# Tuning a minibinder against a Zn-ribbon OB-fold protein

The target was a Zn-ribbon domain-containing OB-fold protein from Sphingomonadaceae, possibly one domain of a longer chain. All structures and binding effects here are model predictions, and experiments might show otherwise.

Target sequence: MTTPPVERIAIKEGLFAGPLDNIEDVHLAGSKCRSCQEVGLGQLDVCPNCGADDLVPVTLGDVGTLYTYTIVRHRPPGNYQGPAEFKPFGLGLVEVDGAIRVMAPLLPAINDIRIGMELRLHPYVLRTTDTGAEVVAFAYDATGEQK

Starting minibinder, 88 residues: GGYFYSLADDPKAPSAWAELFRENLDRFLEEVRSFSREELEDYERAERRYRRAVRRGDEERAAYYYAEQFFTILAYRPDLIYQFAFRR

Structure prediction before any mutation:
């Protein structure tokens, strides 16, 4: 007896490119404004830089470089969906494609975080809804061995 | 302020986070309109510190407290972590 596929939804509509049912093939979606050439995160109807409505979808590259970060030192008081035992983590601004800086959690341990380090997109299931759907979010992880 | 979040030891960090907040200001201020009294008190404390820094001409502290307003919103609305970017 086969079970039905688990429904997956993005934490923000239009955030991802690629099918969510194979998370390894998921990328961030972007929108490129043909009027000003700026790139925004996700599926956008209006350019956040110039206000034009002439945008085309792009797929953002998976690799970026860390521009700067902050440390989340204590469990946020809101509806934070993290491990039961909170551990401080980095929240980064990751430069992607020379076009935008994306805010996201950083998976490397805080002591290993270095400004300018190479990072790779890591989509993951953040939580499960009351109906059993999986909510997909993302972080960035180190790209492997450093030189 | 800054109890939940603290900036990296990086001279550009205050202005970088402030720019992300500024570029998305209307969206973040919508969240503030839904704040409870307790949430609003924390946000307004960061705002008062920002205004004081501006009056004193302390640009460095003004950038820190402007970014702190943003981090207060993220602390009370964590799903926003995954939704925003800014142009260099």
């Amino acid at each position: 007896m086969t079970t039905p596929p688990v429904e997956r939804i993005a934490i923000k509509e239009g955030l991802f490119a690629g099918p969510l049912d194979n998370i390894e093939d998921v990328h961030l979606a972007g929108s490129k404004c043909r009027s000003c050439q700026e790139v925004g995160l996700g599926q956008l109807d209006v350019c956040p830089n110039c206000g034009a409505d002439d945008l085309v979808p792009v797929t953002l590259g998976d690799v970026g470089t860390l521009y700067t970060y902050t440390i989340v030192r204590h469990r946020p008081p809101g509806n934070y969906q993290g491990p039961a035992e909170f551990k401080p983590f980095g929240l980064g601004l990751v430069e992607v494609d020379g076009a935008i800086r994306v805010m996201a959690p950083l998976l490397p341990a805080i002591n290993d975080i270095r400004i300018g380090m190479e990072l790779r997109l890591h989509p993951y299931v953040l939580r499960t809804t009351d109906t059993g759907a999986e909510v997909v979010a993302f972080a960035y992880d180190a790209t492997g061995e450093q030189k | 302020g800054g109890y939940f979040y603290s900036l990296a030891d990086d001279p550009k960090a205050p202005s970088a986070w402030a720019e992300l907040f500024r570029e998305n200001l209307d969206r973040f201020l919508e969240e503030v309109r839904s704040f409870s009294r307790e949430e609003l008190e924390d946000y307004e404390r960061a705002e008062r510190r920002y205004r004081r820094a501006v009056r004193r001409g302390d640009e460095e502290r003004a950038a820190y407290y402007y970014a702190e307003q943003f981090f207060t919103i993220l602390a009370y609305r964590p799903d926003l972590i995954y939704q925003f970017a800014f142009r260099r």

The binder used both ends of its chain to hold the target. Its first strand and flanking loops made backbone hydrogen bonds along target residues Tyr69 to Arg73, while its C-terminal segment paired with target Arg101 and Met103. Between these segments, the binder's helices laid side chains across the target's strands and loops.

Each mutant was compared with the reference, the best design up to that point, which was initially the starting design.

## 1. Y76W/R87K

Binder Tyr76, in the third helix, rested on target Pro77, and Arg87, in the second strand, lay against target Glu38. Predicted affinity was essentially unchanged, so the reference stayed.

Trp76 still covered target Pro77, and Lys87 touched target Glu38 and Asn49. Binder Asp79 lost its contacts with target Ile11 and Arg127. Keeping an aromatic ring and a positive charge probably made these mild substitutions.

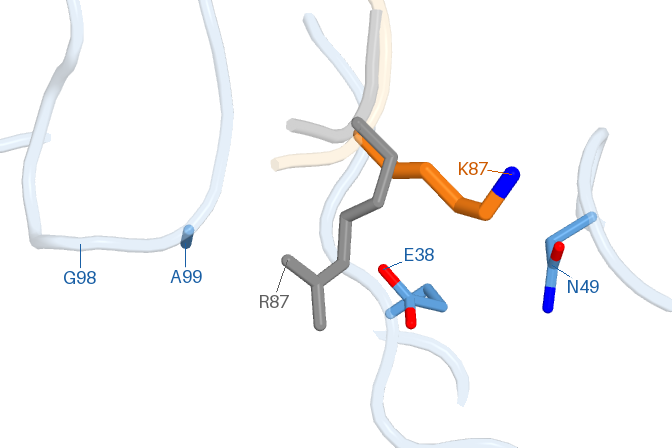
R87K near target Glu38 and Asn49, with the old side chain gray, the new one orange and target residues blue. The close-ups each come from a single predicted structure, whose polar contacts are dashed; a bond that most other predictions lack is treated as absent in the text.

## 2. F71V/A85Y

Binder Phe71, in the third helix, packed against target Thr70. Ala85, in the second strand, sat among target Leu41, Ile100 and Val102. This mutant ranked far lower and was dropped.

No reliable binding arrangement emerged. Tyrosine may have been too large for a site that held a methyl group, or valine too short to replace the ring.

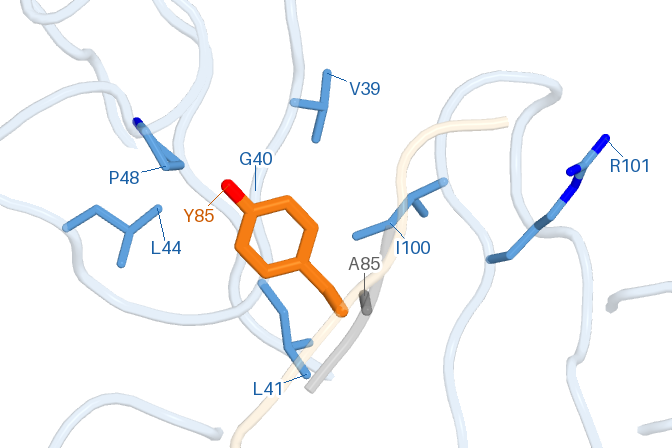
A85Y with target Val39, Leu41 and Ile100.

## 3. P78Q/F84W

Binder Pro78, in the fourth helix, met the target loop at Gly78, Asn79 and Tyr80. Binder Phe84, in a loop, both packed and hydrogen-bonded with target Met103. The pair was computed to be strongly unfavorable.

Trp84 preserved both interactions, but Gln78 only grazed target Pro76, and several N-terminal binder contacts disappeared. Losing proline's compact, rigid fit is a plausible cause, though the larger ring at 84 could have contributed.

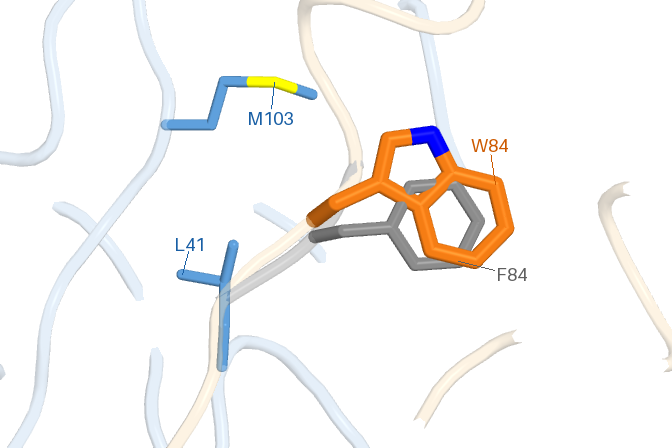
F84W beside target Leu41 and Met103.

## 4. F71L/F84I

These mutations made two binder rings aliphatic: Phe71, on target Thr70, and Phe84, on target Met103. The mutant was predicted to bind more weakly and was set aside.

Leu71 hardly reached target Thr70. Ile84 still touched target Met103 but lacked the backbone hydrogen bond. Hydrophobicity alone apparently could not replace the shape of one or both rings.

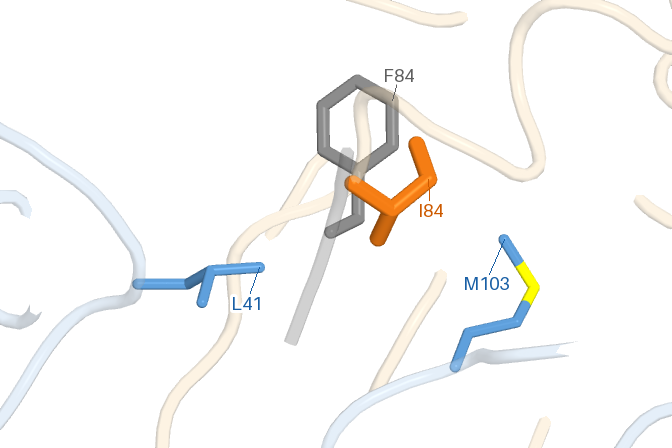
F84I with target Leu41 and Met103.

## 5. A8L/F71L

Binder Ala8, just after the first strand, lay against target Tyr69 and shared a backbone hydrogen bond with it. Phe71 supplied the contact with target Thr70. Predicted affinity decreased sharply.

Neither leucine held a steady target contact. Since F71L was also present in the milder loss of mutant 4, extra bulk at position 8 may have disrupted the backbone pairing.

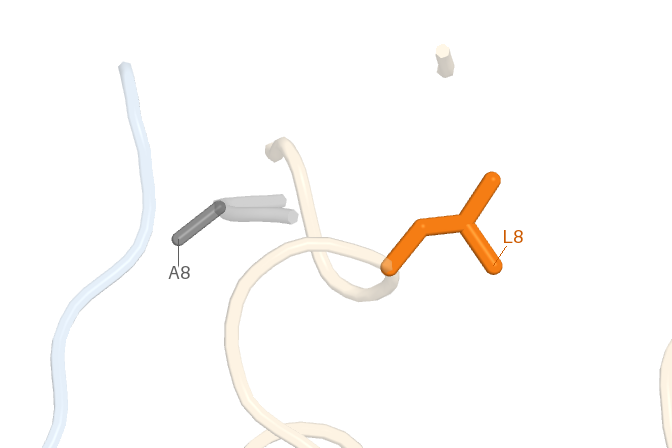
A8L with the reference binder overlaid on the mutant's model and no target residue near enough to draw.

## 6. Q69M/T72V

Binder Gln69 and Thr72, both in the third helix, had no stable contact with the target. Predicted affinity increased, and this mutant became the reference.

Met69 and Val72 made no stable contact either. Elsewhere, binder Tyr3 gained a hydrogen bond to target His74, while Leu7 lost one to target Thr70. These shifts do not clearly explain the gain. The less polar side chains may have improved the binder's own packing around its interface helix.

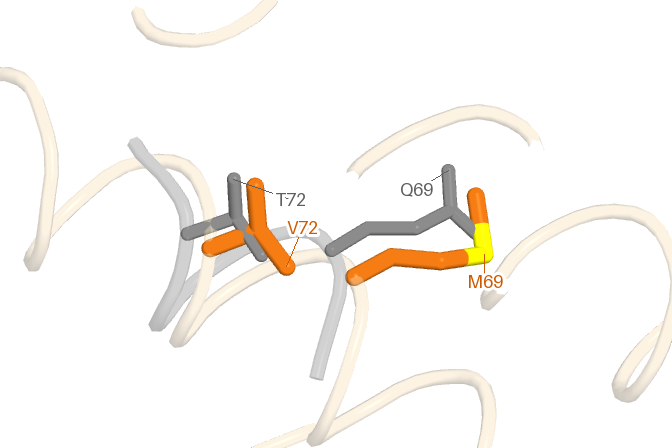
Q69M and T72V, with no target residue near enough to draw.

## 7. D10G/W17L

Binder Asp10, in a loop, hydrogen-bonded to target Thr68 and touched Ile115. Trp17, in the first helix, spread over target Tyr69, Thr70, Leu91, Gly92, Leu93 and Met103. The combination ranked far below the reference.

The complex could not be modelled with confidence. Glycine removed a polar side chain and leucine offered much less surface than tryptophan, so either could have loosened this region.

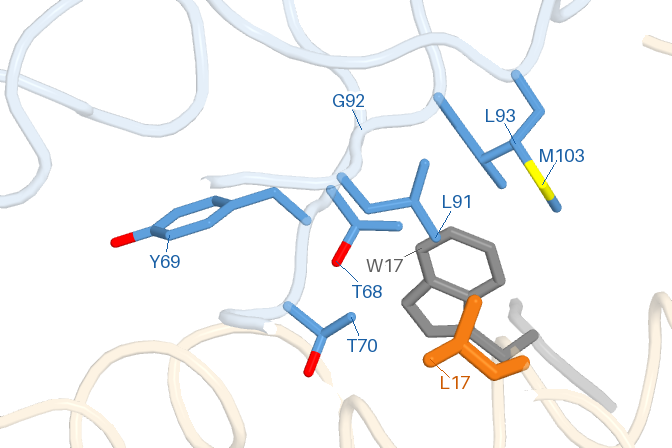
W17L with target Tyr69, Thr70, Leu91, Leu93 and Met103.

## 8. F70L/F86I

Binder Phe70, in the third helix, touched target Met103. Phe86, in the second strand, packed against target Leu93 and Arg101 and hydrogen-bonded to the latter's backbone. The mutant was predicted to bind more tightly and replaced the reference, carrying Q69M/T72V forward.

Leu70 had no persistent target contact. Ile86 kept the backbone bond and the contact with target Leu93, but neither it nor binder Arg88 packed against target Arg101. Lost contacts do not explain an improvement. Isoleucine's preference for strands may have helped, although neither mutation was tested alone.

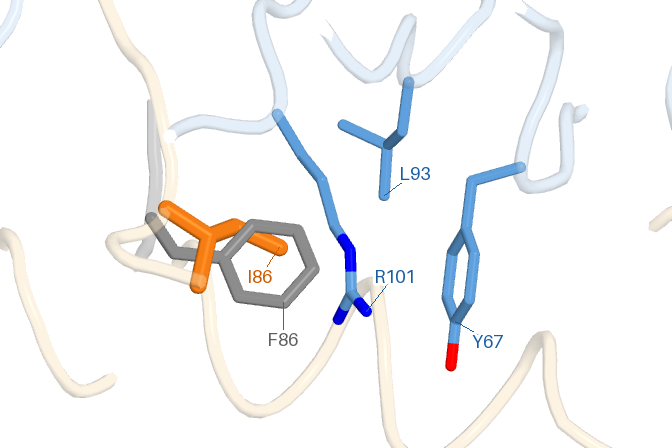
F86I with target Tyr67, Leu93 and Arg101.

## 9. L74K/Y82W

Binder Leu74, in the third helix, leaned on target Met103. Tyr82, in the fourth, nestled among target Ile11, Pro105, Leu126, Ala137 and Phe138 and hydrogen-bonded to Tyr124. A large decrease in predicted affinity followed, and the reference stayed.

The binder adopted a different orientation, with both new residues on target Thr70. A charge on a hydrophobic patch, a larger ring in tyrosine's site, or both may have displaced it.

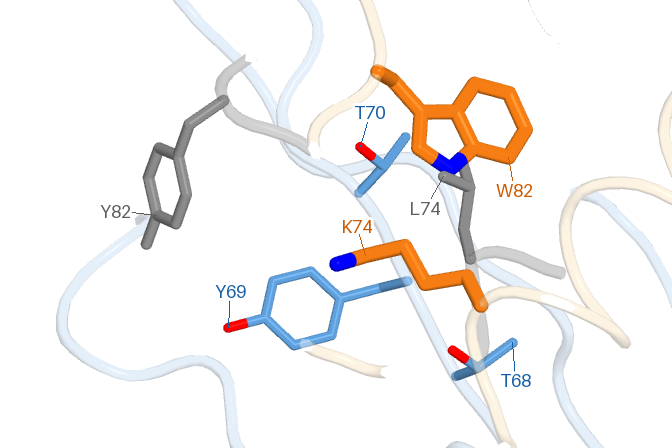
Y82W and L74K near target Thr68, Tyr69 and Thr70, with the reference binder overlaid on the mutant's model.

## 10. F4W/S6P

Binder Phe4 lay along the target loop from His74 to Pro77 and made a backbone bond with Arg73. Ser6, in the first strand, hydrogen-bonded to target Thr70, Ile71 and Arg73. The mutant ranked about level with the reference and was not adopted.

Trp4 touched only target Pro77. Pro6 lost the bond to target Arg73 but kept the other bonds and packed against Ile71, while binder Tyr5 gained a bond to target Thr70. The surviving backbone pairing may explain the tolerance.

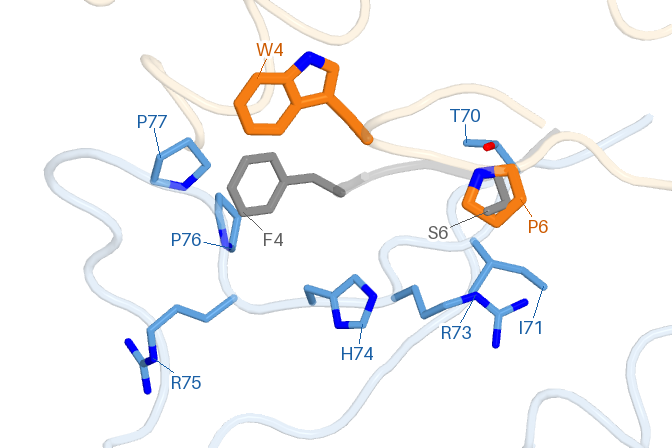
F4W and S6P with target Thr70, Ile71 and the Arg73 to Pro77 loop.

## 11. K12R/R87Y

Binder Lys12, in the first helix, packed on target Tyr67 and hydrogen-bonded to its backbone. Arg87 touched target Glu38 and Asn49. The computed effect was neutral, leaving the reference in place.

Arg12 reproduced lysine's interactions, while Tyr87 retained only target Asn49. A positive charge near target Glu38 therefore appeared dispensable.

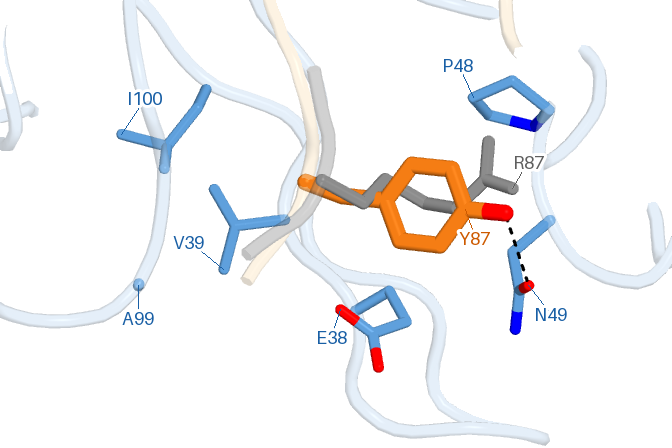
R87Y with target Glu38, Pro48 and Asn49.

## 12. W17F/E59R

Binder Trp17 covered the patch around target Tyr69, Leu91 and Met103, whereas Glu59, in the third helix, had no steady target contact. Predicted affinity held level, and the mutant was not kept.

Phe17 preserved all of tryptophan's contacts except target Gly92, and Arg59 remained off the interface. A smaller aromatic ring seemed sufficient for this patch.

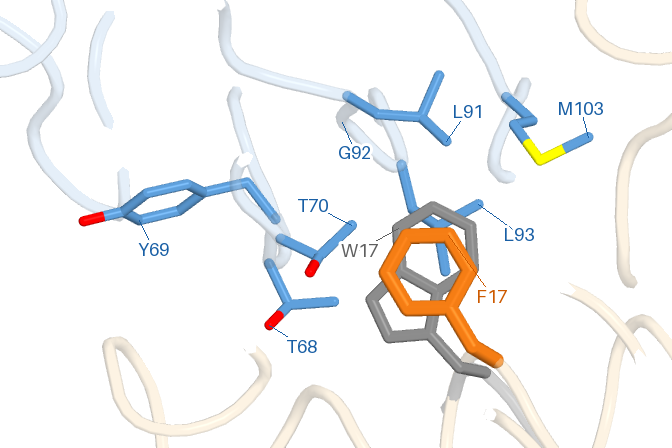
W17F with target Tyr69, Thr70, Leu91, Leu93 and Met103.

## 13. L74Y/R87N

Binder Leu74 contacted target Met103, and Arg87 lay by target Glu38 and Asn49. These mutations were computed to be highly unfavorable.

Tyr74 still touched target Met103 and Asn87 kept Glu38, but binder Phe4, Tyr5 and Tyr82 each lost some packing. Position 87 had accepted lysine and tyrosine, so crowding at 74 is the likelier cause, though asparagine's poor strand propensity might also have mattered.

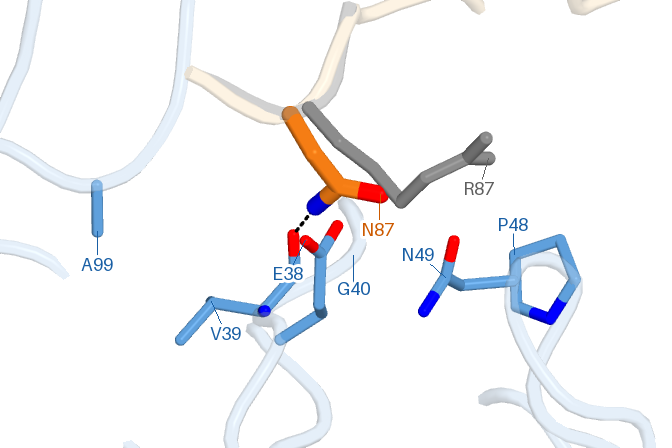
R87N with target Glu38, Val39 and Asn49.

## 14. F71N/I81V

Binder Phe71 rested on target Thr70, and Ile81, in the fourth helix, bridged target Leu91 and Pro105. The mutant ranked much lower.

It yielded no dependable model of the complex. Both mutations removed hydrophobic surface. Every mutant lacking Phe71 had ranked lower, suggesting that this ring supported the interface, although each carried another mutation too.

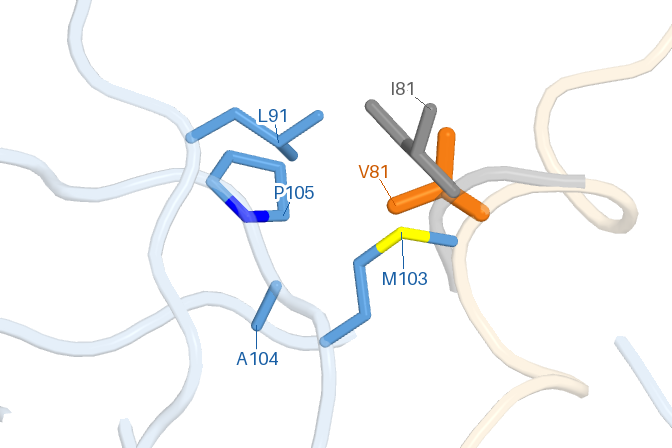
I81V with target Leu91, Met103 and Pro105.

## 15. W17V/Y82D

Binder Trp17 lay across the target's strands around Leu91 and Leu93, while Tyr82 occupied the site by target Pro105, Tyr124 and Phe138. Predicted binding was far weaker.

The binder docked differently. Val17 had no steady contact, and Asp82 formed a salt bridge with target Arg73. That ion pair apparently could not compensate for losing both aromatic surfaces.

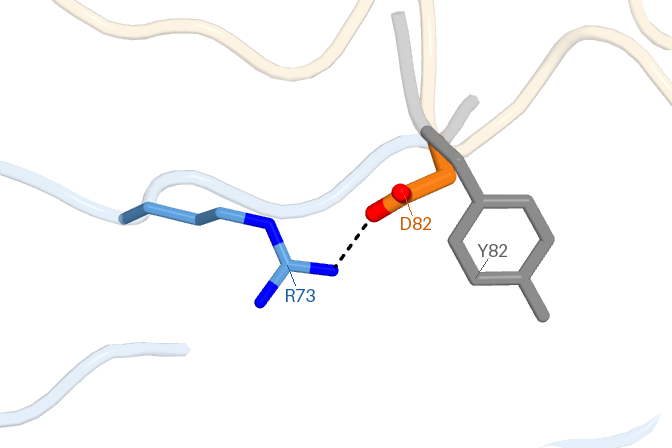
Y82D near target Arg73, with the reference binder overlaid on the mutant's model.

## 16. L20I/Y82G

In the reference, binder Leu20 of the first helix touched target Met103, and Tyr82 filled its largely hydrophobic site beside target Tyr124. Predicted affinity decreased.

Ile20 contacted target Leu93 instead, while Gly82 only brushed target Leu15, Met103 and Phe138. Lost packing and hydrogen bonding at 82 probably contributed. The penalty was smaller than in mutant 15, perhaps because binder Trp17 remained and no charge was introduced.

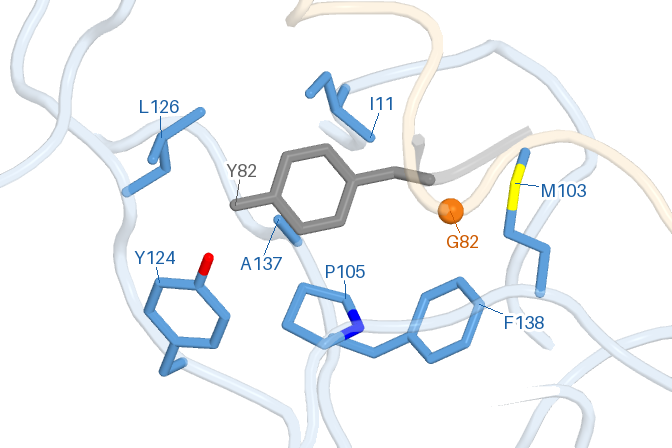
Y82G with target Ile11, Pro105, Tyr124 and Phe138.

## 17. W17I/I86F

Binder Trp17 spanned the patch from target Tyr69 to Met103. Ile86, here returned to its starting phenylalanine, touched target Leu93 and paired with Arg101. The computed result was strongly unfavorable.

The binder shifted. Ile17 reached only target Leu91 and Met103, Phe86 moved to target Arg73, and binder Phe4 lost much of its hold. Because Phe86 had suited the original arrangement, losing the ring at 17 was the more likely trigger.

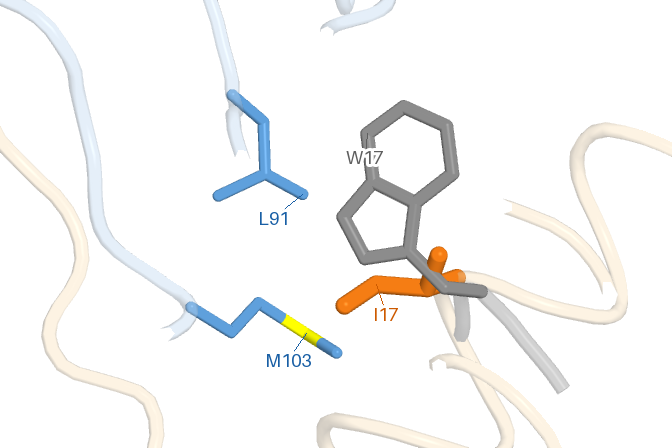
W17I near target Leu91 and Met103, with the reference binder overlaid on the mutant's model.

## 18. W17I/Y82F

Binder Trp17 packed across the target's strands, and Tyr82 combined hydrophobic packing with a hydrogen bond to target Tyr124. This mutant ranked far lower than the reference.

No trustworthy placement was found. Phenylalanine lacks tyrosine's hydroxyl, but its cost could not be separated from that of W17I, which had already accompanied a large predicted loss.

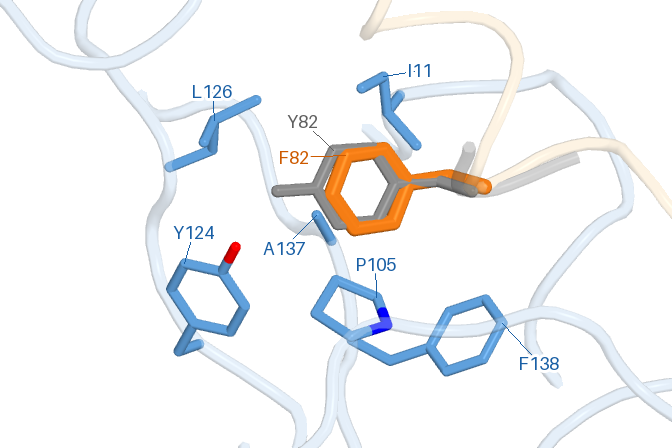
Y82F with target Pro105, Tyr124, Leu126 and Phe138.

## What the target wants from a binder

The best design was mutant 8, carrying Q69M/F70L/T72V/F86I. It ranked higher than the start and had a confidently modelled interface.

Final sequence: GGYFYSLADDPKAPSAWAELFRENLDRFLEEVRSFSREELEDYERAERRYRRAVRRGDEERAAYYYAEMLFVILAYRPDLIYQFAIRR

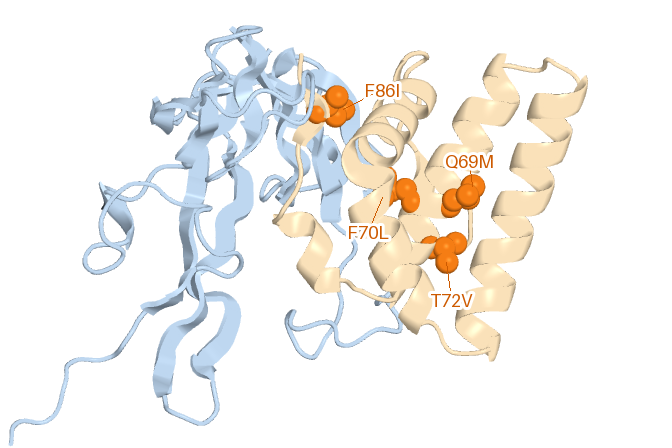
The final complex, with the target pale blue, the binder pale orange and side chains that differ from the start as orange spheres.

The predictions favored backbone pairing at both ends of the binder, along target Tyr69 to Arg73 and Ala99 to Met103, with hydrophobic packing between. Binder position 17 appeared to need an aromatic ring, either tryptophan or phenylalanine, over target Leu91, Leu93 and Met103. The results also supported keeping binder Phe71 on target Thr70 and Tyr82 beside target Tyr124 and Phe138. All mutations came in pairs, so these assignments are inferences.

More tentatively, the models favored small side chains at binder positions 8 and 85, and retention of Asp10, Leu74, Pro78, Ile81 and Phe84. Binder positions 4, 6, 12, 59, 76 and 87 tolerated some substitutions. The predicted gains came with aliphatic or methionine side chains at 69, 70 and 72, which made no steady target contact, and isoleucine in the strand at 86.

The predictions argued against replacing the central aromatic rings with smaller aliphatic or polar groups, adding bulk at close-fitting sites, and placing charges on the target's hydrophobic patches.